The binder covers a helical patch on a late competence development ComFB family protein from Eubacteriales. The patch mixes nonpolar side chains with charged and polar ones, and the binder is a helical minibinder of 91 residues.

Target sequence: MQLKNYMEEVVASVIKRVLKDANCCTCEKCINDVTAIALNNLPPRYIVTEEGELYLKFREIQQQYEVDAIAAILRAAEIVKKNPRHA

Starting binder: ESFEELARRYRRKYGNAFDKAFDRFYKKAKERGVEDAEMIALIAALNLAIELDKEGLSDDMAEAVINALSDEAFDEFVEQALEILEELEEQ

The predicted pose of the binder on its target:
């Protein structure tokens, strides 16, 4: 039984596509920076899983979580674009 | 507030982005063979617009979100719209 923040999976699933569309660098450092800022600005959605299983208790509003995640990524991308940490 | 009034408000707010989302929802509703694809697409587009409004996005960022949404997310909005329409018809 594991406790996970489901929003980490949502952000991971869309981040490369969102940054590419926003003309933001998709290197590992930029992805990590944007992910951290985005997750710190998203309400967490903790769920309980059993050894690799994922129980989605919020299936009726899962598409809304994707909207929220993309919005947070776009806001974070604006910050990272102004102060990129890659060489 | 009626569906028509809400749709006019969000079409004014999000412009072409609202229309693009509506068209994509309409296509998916037609693929499912539903009877009232226009109403399903309208409900789905309104639900998306409400969520965008809750996020407080600018018009440009709202369009970016709509463009970046997965095809699966669009399908899920259509499924939600079907459930909503079914509930409304039961009243």
């Amino acid at each position: 039984m594991q406790l996970k923040n489901y929003m980490e999976e949502v952000v991971a699933s869309v981040i490369k596509r969102v940054l590419k569309d926003a003309n933001c660098c998709t290197c590992e450092k930029c992805i990590n920076d944007v992910t951290a800022i985005a997750l710190n600005n998203l309400p967490p959605r903790y769920i309980v899983t059993e050894e690799g299983e994922l129980y989605l208790k919020f299936r009726e509003i899962q598409q809304q979580y994707e909207v929220d995640a993309i919005a947070a990524i776009l806001r974070a991308a604006e910050i990272v674009k102004k102060n990129p940490r890659h060489a | 507030e009626s569906f028509e009034e809400l749709a006019r408000r969000y079409r004014r707010k999000y412009g072409n982005a609202f229309d693009k989302a509506f068209d994509r929802f309409y296509k998916k509703a037609k693929e499912r063979g539903v009877e009232d694809a226009e109403m399903i697409a309208l409900i789905a587009a309104l639900n998306l617009a409400i969520e965008l409004d809750k996020e407080g996005l600018s018009d440009d960022m709202a369009e970016a979100v709509i463009n970046a949404l997965s095809d699966e997310a669009f399908d899920e909005f259509v499924e939600q719209a079907l459930e909503i329409l079914e509930e409304l018809e039961e009243q």

Nothing here was measured: structures and effects on binding all come from computation. Every edit is in the binder, and each variant is compared with the reference, the best design so far.

## Arginine at 51

Would you expect p.Glu51Arg to loosen this binder's hold on the target? Yes, the predicted hold loosens. Glu51, in binder helix 3, rests against target Gln64, near the like charge of Asp68. Arginine forms a salt bridge with Asp68, hydrogen-bonds to the Gln64 backbone and reaches Val67, while binder Glu55 loses touch with target Ala71. The new contacts look attractive and do not explain the decline.

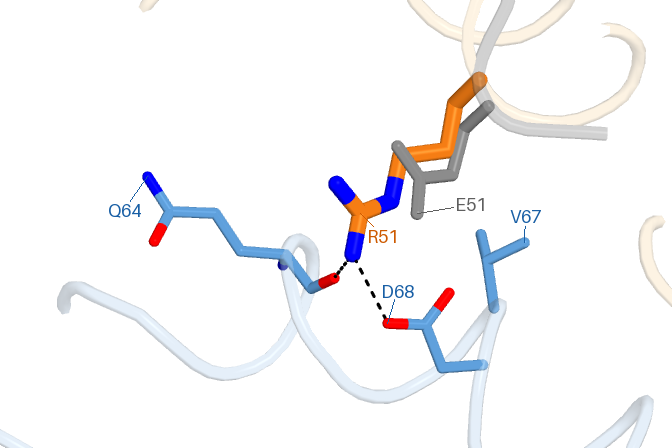
Close-up of p.Glu51Arg with target Gln64, Val67 and Asp68, the old side chain in gray, the new in orange and the target's residues in blue. Throughout, dashed lines are the polar contacts of just the one model drawn; a bond that most other predictions lack is treated as absent in the text.

## Positions 51 and 61

How would p.Glu51Asn + p.Met61Phe change the binder's engagement with the target? Predicted engagement weakens greatly. In the reference, Glu51 meets target Gln64, and Met61, in binder helix 4, lies against target Leu74. The variant cannot be placed reliably. A rigid ring may fit poorly where flexible methionine sits, but either edit could be responsible.

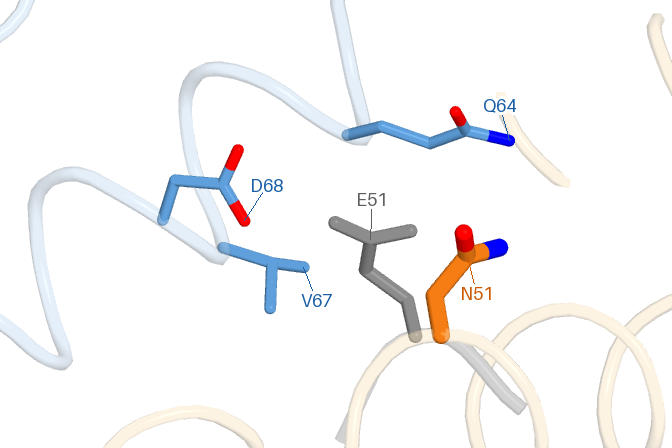
The p.Glu51Asn edit near target Gln64, Val67 and Asp68, with the variant laid onto the earlier design's pose.

## Positions 69 and 80

Imagine a binder that differs from the reference only by p.Leu69Ala + p.Gln80Val. How would its affinity compare? Predicted affinity is far lower, and no dependable complex emerges. The binder's loop residue Leu69 normally covers target Glu66, Val67 and Ile70, while Gln80, in helix 5, hydrogen-bonds to target Gln63. Alanine offers less nonpolar surface and valine cannot make that side-chain bond, so both losses could matter.

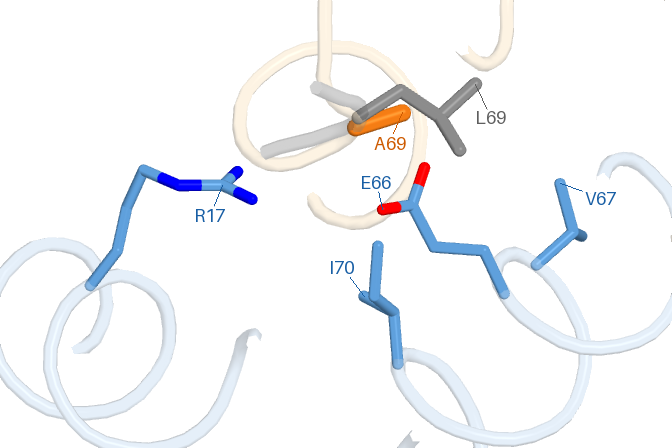
The p.Leu69Ala edit with target Arg17, Glu66, Val67 and Ile70.

## Leucine at 68

Does p.Ala68Leu weaken or strengthen binding? Neither; predicted binding is about steady. Ala68, in binder helix 4, touches target Ile70 and makes a backbone hydrogen bond to Arg17. Leucine keeps both and spreads over target Arg17, Val18, Asp21 and Leu74, while binder Glu55 loses target Ala71. There seems to be room here, though filling it brings no clear gain, and the edit is not kept.

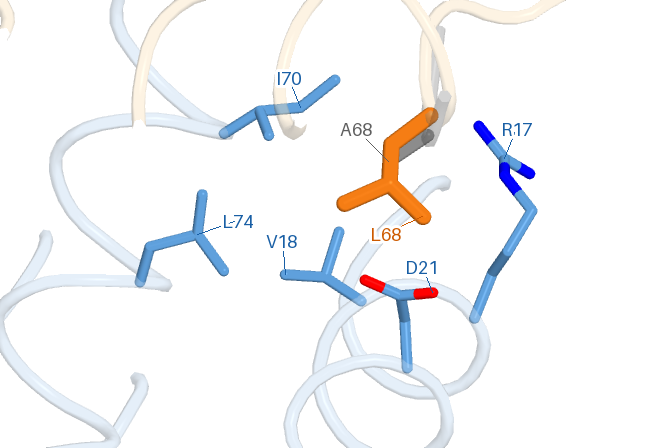
The p.Ala68Leu edit among target Arg17, Val18, Asp21, Ile70 and Leu74.

## Positions 68 and 77

Is complex formation favored or disfavored by p.Ala68Arg + p.Phe77Tyr? Neither, in the model, so the reference stands. Arg68 keeps alanine's contacts, adds hydrogen bonds to the backbone of target Val18 and Asp21, and touches Val18 and Leu74. In binder helix 5, Tyr77 retains target Gln63 but lacks phenylalanine's contact with Val67. Binder Glu55 and Leu69 also lose target Ala71 and Ile70, respectively. Gains and losses may cancel.

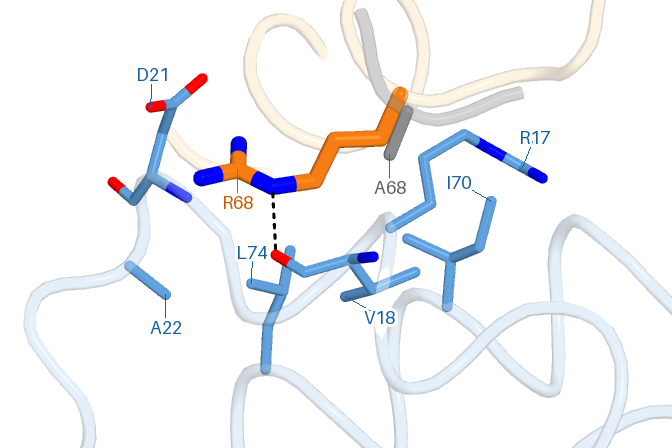
The p.Ala68Arg edit with target Arg17, Val18, Asp21, Ala22, Ile70 and Leu74.

## Positions 51 and 69

How does p.Glu51Ile + p.Leu69Phe fare against the reference? It is predicted to fare far worse, with no trustworthy placement. Isoleucine removes the charge beside target Gln64 and Asp68, and phenylalanine puts a ring where leucine meets target Glu66, Val67 and Ile70. Shape may matter as much as nonpolar character at 69, although the two edits cannot be separated.

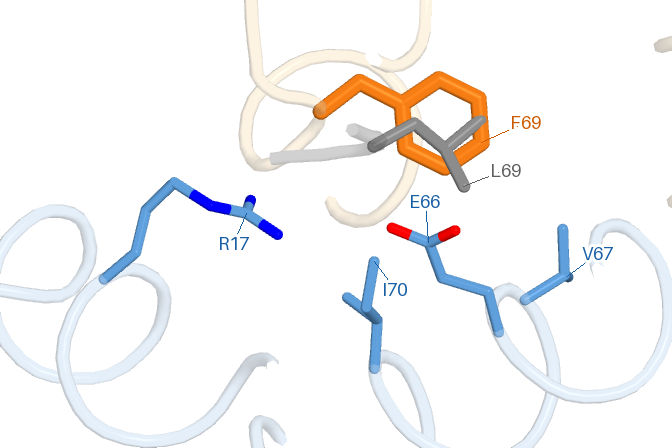
The p.Leu69Phe edit with target Arg17, Glu66, Val67 and Ile70.

## Glutamine at 51

Would you expect p.Glu51Gln to loosen the hold? Yes, the modelled hold is looser. Glutamine removes the like charge near target Asp68, but where glutamate rests against Gln64, it only grazes Gln63, Gln64 and Val67. Binder Glu55 again loses target Ala71. Neither reversing nor neutralizing the charge helps, suggesting that glutamate contributes something the apparent repulsion conceals.

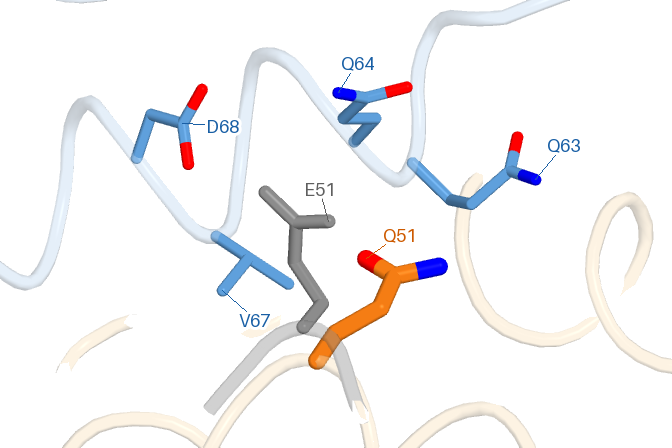
The p.Glu51Gln edit near target Gln63, Gln64, Val67 and Asp68.

## Positions 52 and 61

How would p.Leu52Lys + p.Met61Glu change engagement? It weakens sharply in the prediction, leaving the binder's position uncertain. Leu52, in binder helix 3, only brushes target Val67, and Met61 leans on target Leu74. Both edits put charges beside nonpolar target residues, which is probably costly, and they might also disturb the binder's own packing.

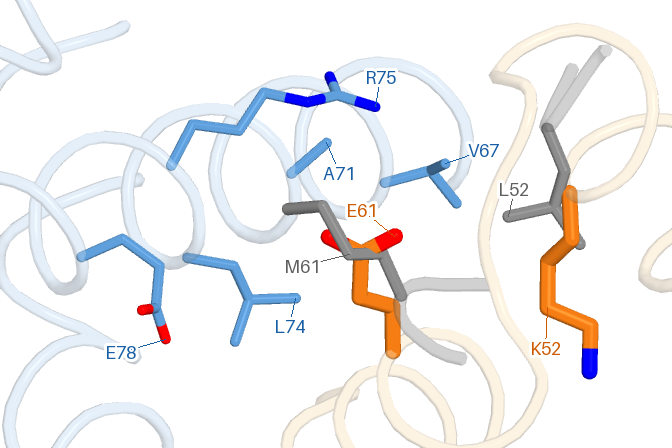
The p.Leu52Lys + p.Met61Glu edits with target Val67, Ala71, Leu74, Arg75 and Glu78.

## Positions 55 and 82

Imagine the reference altered only by p.Glu55Leu + p.Leu82Glu. How would its affinity compare? Predicted affinity is higher, and this variant becomes the reference. Glu55, in binder helix 3, touches target Asp68 and Ala71 and forms a salt bridge with Arg75, but shares Asp68's negative charge. Leucine gives up the bridge and Ala71, lies against Val67 and Asp68, and keeps the backbone hydrogen bond to Arg75.

Trading repulsion for nonpolar contact could explain the gain. Position 82, in binder helix 5, has no lasting target contact before or after, yet an indirect contribution remains possible.

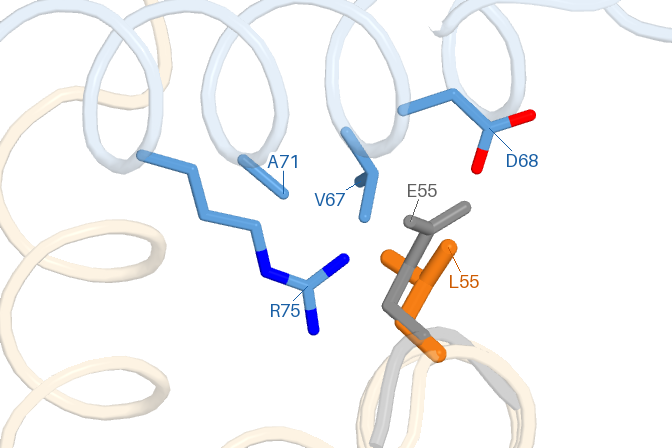
The p.Glu55Leu edit with target Val67, Asp68, Ala71 and Arg75.

## Serine at 60

Does p.Asp60Ser weaken or strengthen binding? Neither; computed binding stays about the same, and the edit is left behind. At this spot in binder helix 4, neither aspartate nor serine keeps contact with the target, which fits the lack of effect.

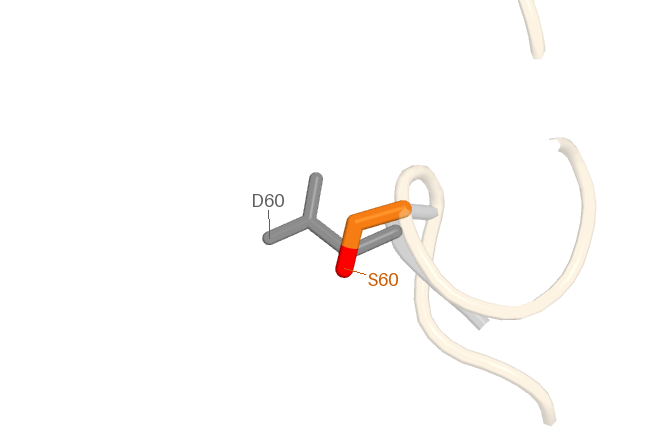
The p.Asp60Ser edit, with no target residue close enough to be drawn.

## Positions 55 and 65

Is complex formation favored or disfavored by p.Leu55Ile + p.Val65Ile? It is strongly disfavored in the model. Ile55 trades target Asp68 for Ala71, keeping Val67 and the backbone bond to Arg75. Ile65, in binder helix 4, meets target Val67, Ile70 and Ala71, just as valine does. Binder Glu51 gains target Val67, while binder Leu57 loses Ala71. These modest shifts hardly explain so large a drop, though a tight fit may be sensitive to branching and bulk.

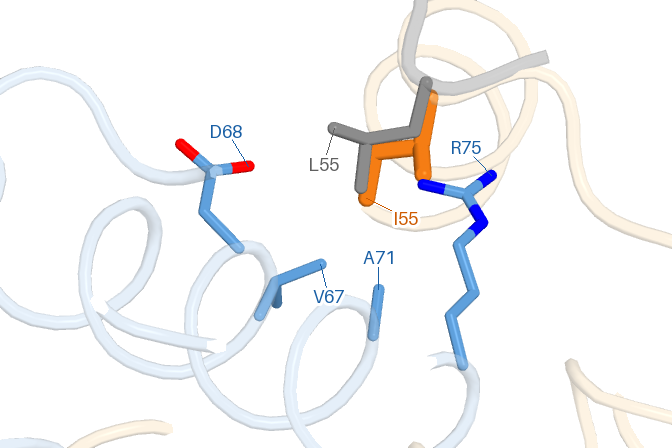
The p.Leu55Ile edit with target Val67, Asp68, Ala71 and Arg75.

## Alanine at 69

How does p.Leu69Ala alone fare against the reference? Far worse, by prediction, and the complex cannot be modelled with confidence. Shortening leucine removes the side chain that spans target Glu66, Val67 and Ile70. This edit suffices for a large loss, so binder Leu69 appears to be an anchor, and the earlier pairing with p.Gln80Val says little about position 80.

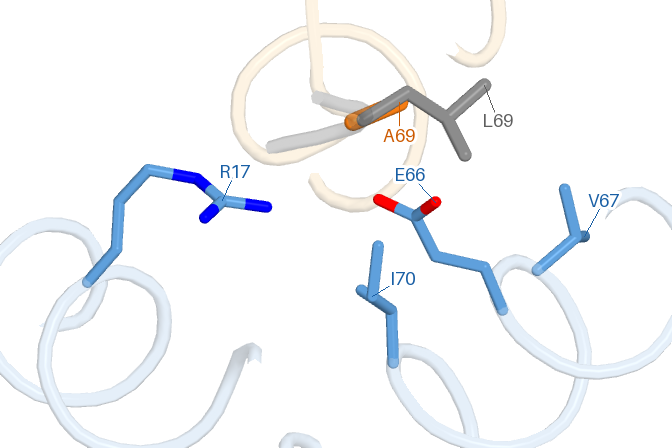
The p.Leu69Ala edit beside target Arg17, Glu66, Val67 and Ile70.

## Glycine at 76

Would you expect p.Glu76Gly to loosen the hold? No, the predicted hold tightens, and the edit joins the reference. Glu76, in binder helix 5, rests against target Gln63 and hydrogen-bonds to its backbone. Glycine bonds to Gln63 through its own backbone instead. Binder Gln80 gains a hydrogen bond to target Gln64, and binder Glu51 reaches target Val67. Glycine usually destabilizes a helix, but here losing the side chain may let the surfaces settle closer.

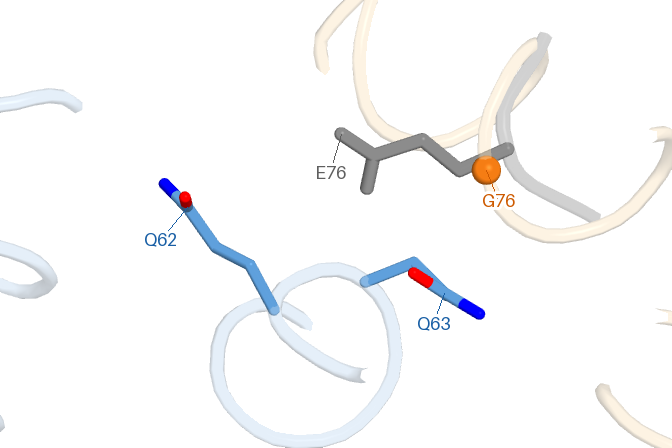
The p.Glu76Gly edit next to target Gln62 and Gln63.

## Positions 51 and 65

How would p.Glu51Ser + p.Val65Phe change engagement? Modelled engagement weakens. Serine loses glutamate's contact with target Val67, while Phe65 adds target Leu74 to valine's partners. Binder Leu55 shifts from target Val67 and Asp68 to Ala71, and binder Leu69 loses target Glu66. Binder Met61 reaches target Glu78, and binder Arg32 nears the like charge of target Arg59. The ring may be displacing the interface, but serine could contribute too.

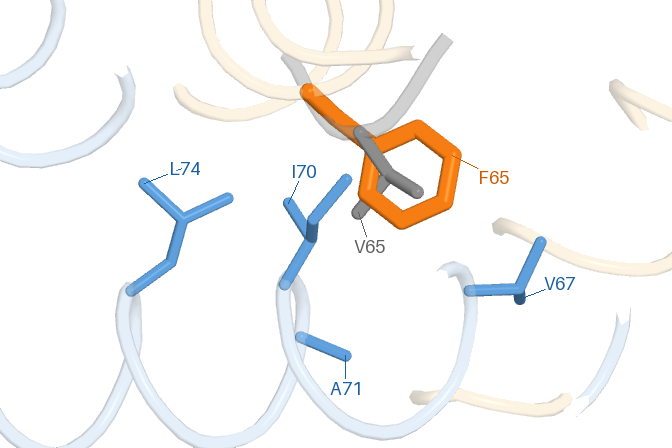
The p.Val65Phe edit with target Val67, Ile70, Ala71 and Leu74.

## Positions 52 and 73

Imagine the reference altered only by p.Leu52Gln + p.Ala73Asn. How would its affinity compare? Expected affinity is much lower, and no reliable arrangement is found. Leu52 lightly touches target Val67, and Ala73, in binder helix 5, sits against target Gln63. Glutamine may upset nonpolar packing, or asparagine may crowd a close approach; the pair cannot tell us which.

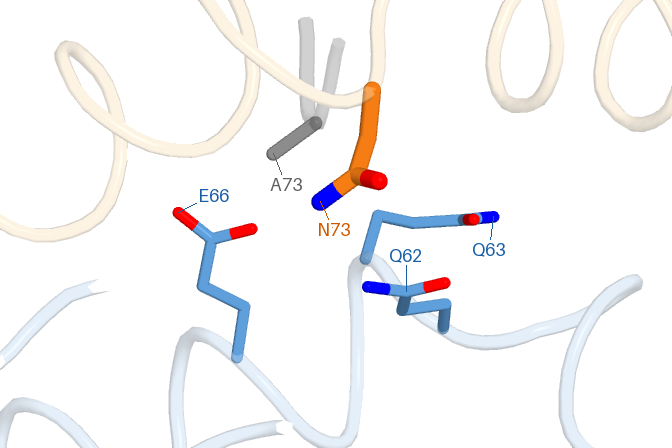
The p.Ala73Asn edit near target Gln62, Gln63 and Glu66, with the variant laid onto the earlier design's pose.

## Positions 64 and 68

Does p.Ala64Arg + p.Ala68Leu weaken or strengthen binding? It strengthens predicted binding, and both edits are kept. Ala64, in binder helix 4, scarcely reaches target Leu74, whereas arginine lies along it and forms a salt bridge with target Asp21. Leu68 again adds contacts with target Arg17, Val18, Asp21 and Leu74, while binder Leu69 loses target Ile70. Leucine alone was neutral in an earlier reference, which points to arginine or the combination, but arginine is never tested alone.

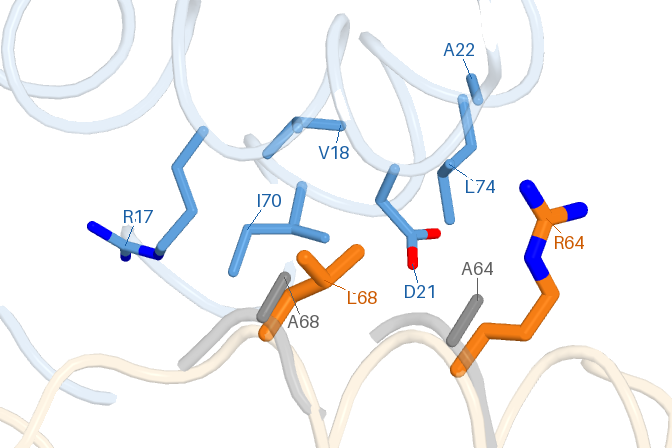
The p.Ala64Arg + p.Ala68Leu edits with target Arg17, Val18, Asp21, Ala22, Ile70 and Leu74.

## What this target wants

The best design carries p.Glu55Leu + p.Ala64Arg + p.Ala68Leu + p.Glu76Gly + p.Leu82Glu. Its interface is modelled with confidence, and it is predicted to bind far better than the start.

Final binder: ESFEELARRYRRKYGNAFDKAFDRFYKKAKERGVEDAEMIALIAALNLAIELDKLGLSDDMAERVINLLSDEAFDGFVEQAEEILEELEEQ

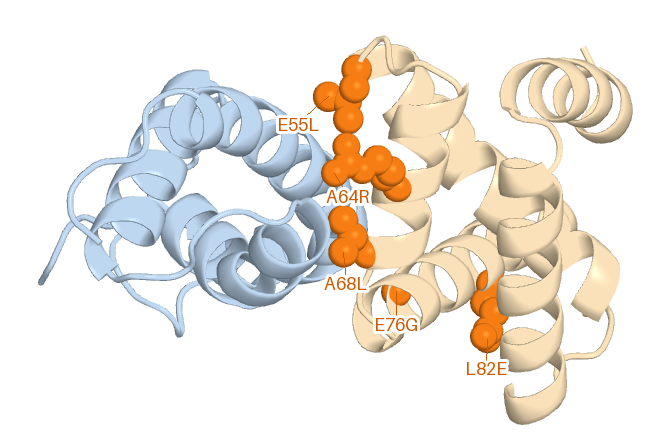
The whole final complex, with the target in pale blue, the binder in pale orange and the side chains that differ from the start as orange spheres.

The predictions favor nonpolar cover for target Val67, Ile70, Ala71 and Leu74, supplied by binder Leu52, Leu55, Leu57, Met61, Val65, Leu68, Leu69 and Phe77. Leu69 has the clearest individual support, while position 68 accepts several sizes.

Around that center, they favor binder Arg64, paired with Leu68, reaching target Asp21, and small residues at 73 and 76 beside target Gln63. Polar side chains complete the modelled interface, with binder Ser70 bonding to target Glu66 and binder Gln80 to target Gln63 and Gln64. Binder Glu51 is preferred to arginine or glutamine despite the nearby target Asp68.

The predictions argue against shrinking binder Leu69. On evidence from paired edits only, they also discourage polar or charged residues at 52, a charge or ring at 61, extra bulk at 65 or 73, isoleucine at 55 and a ring at 69. Added contacts alone do not reliably improve predicted binding to this surface.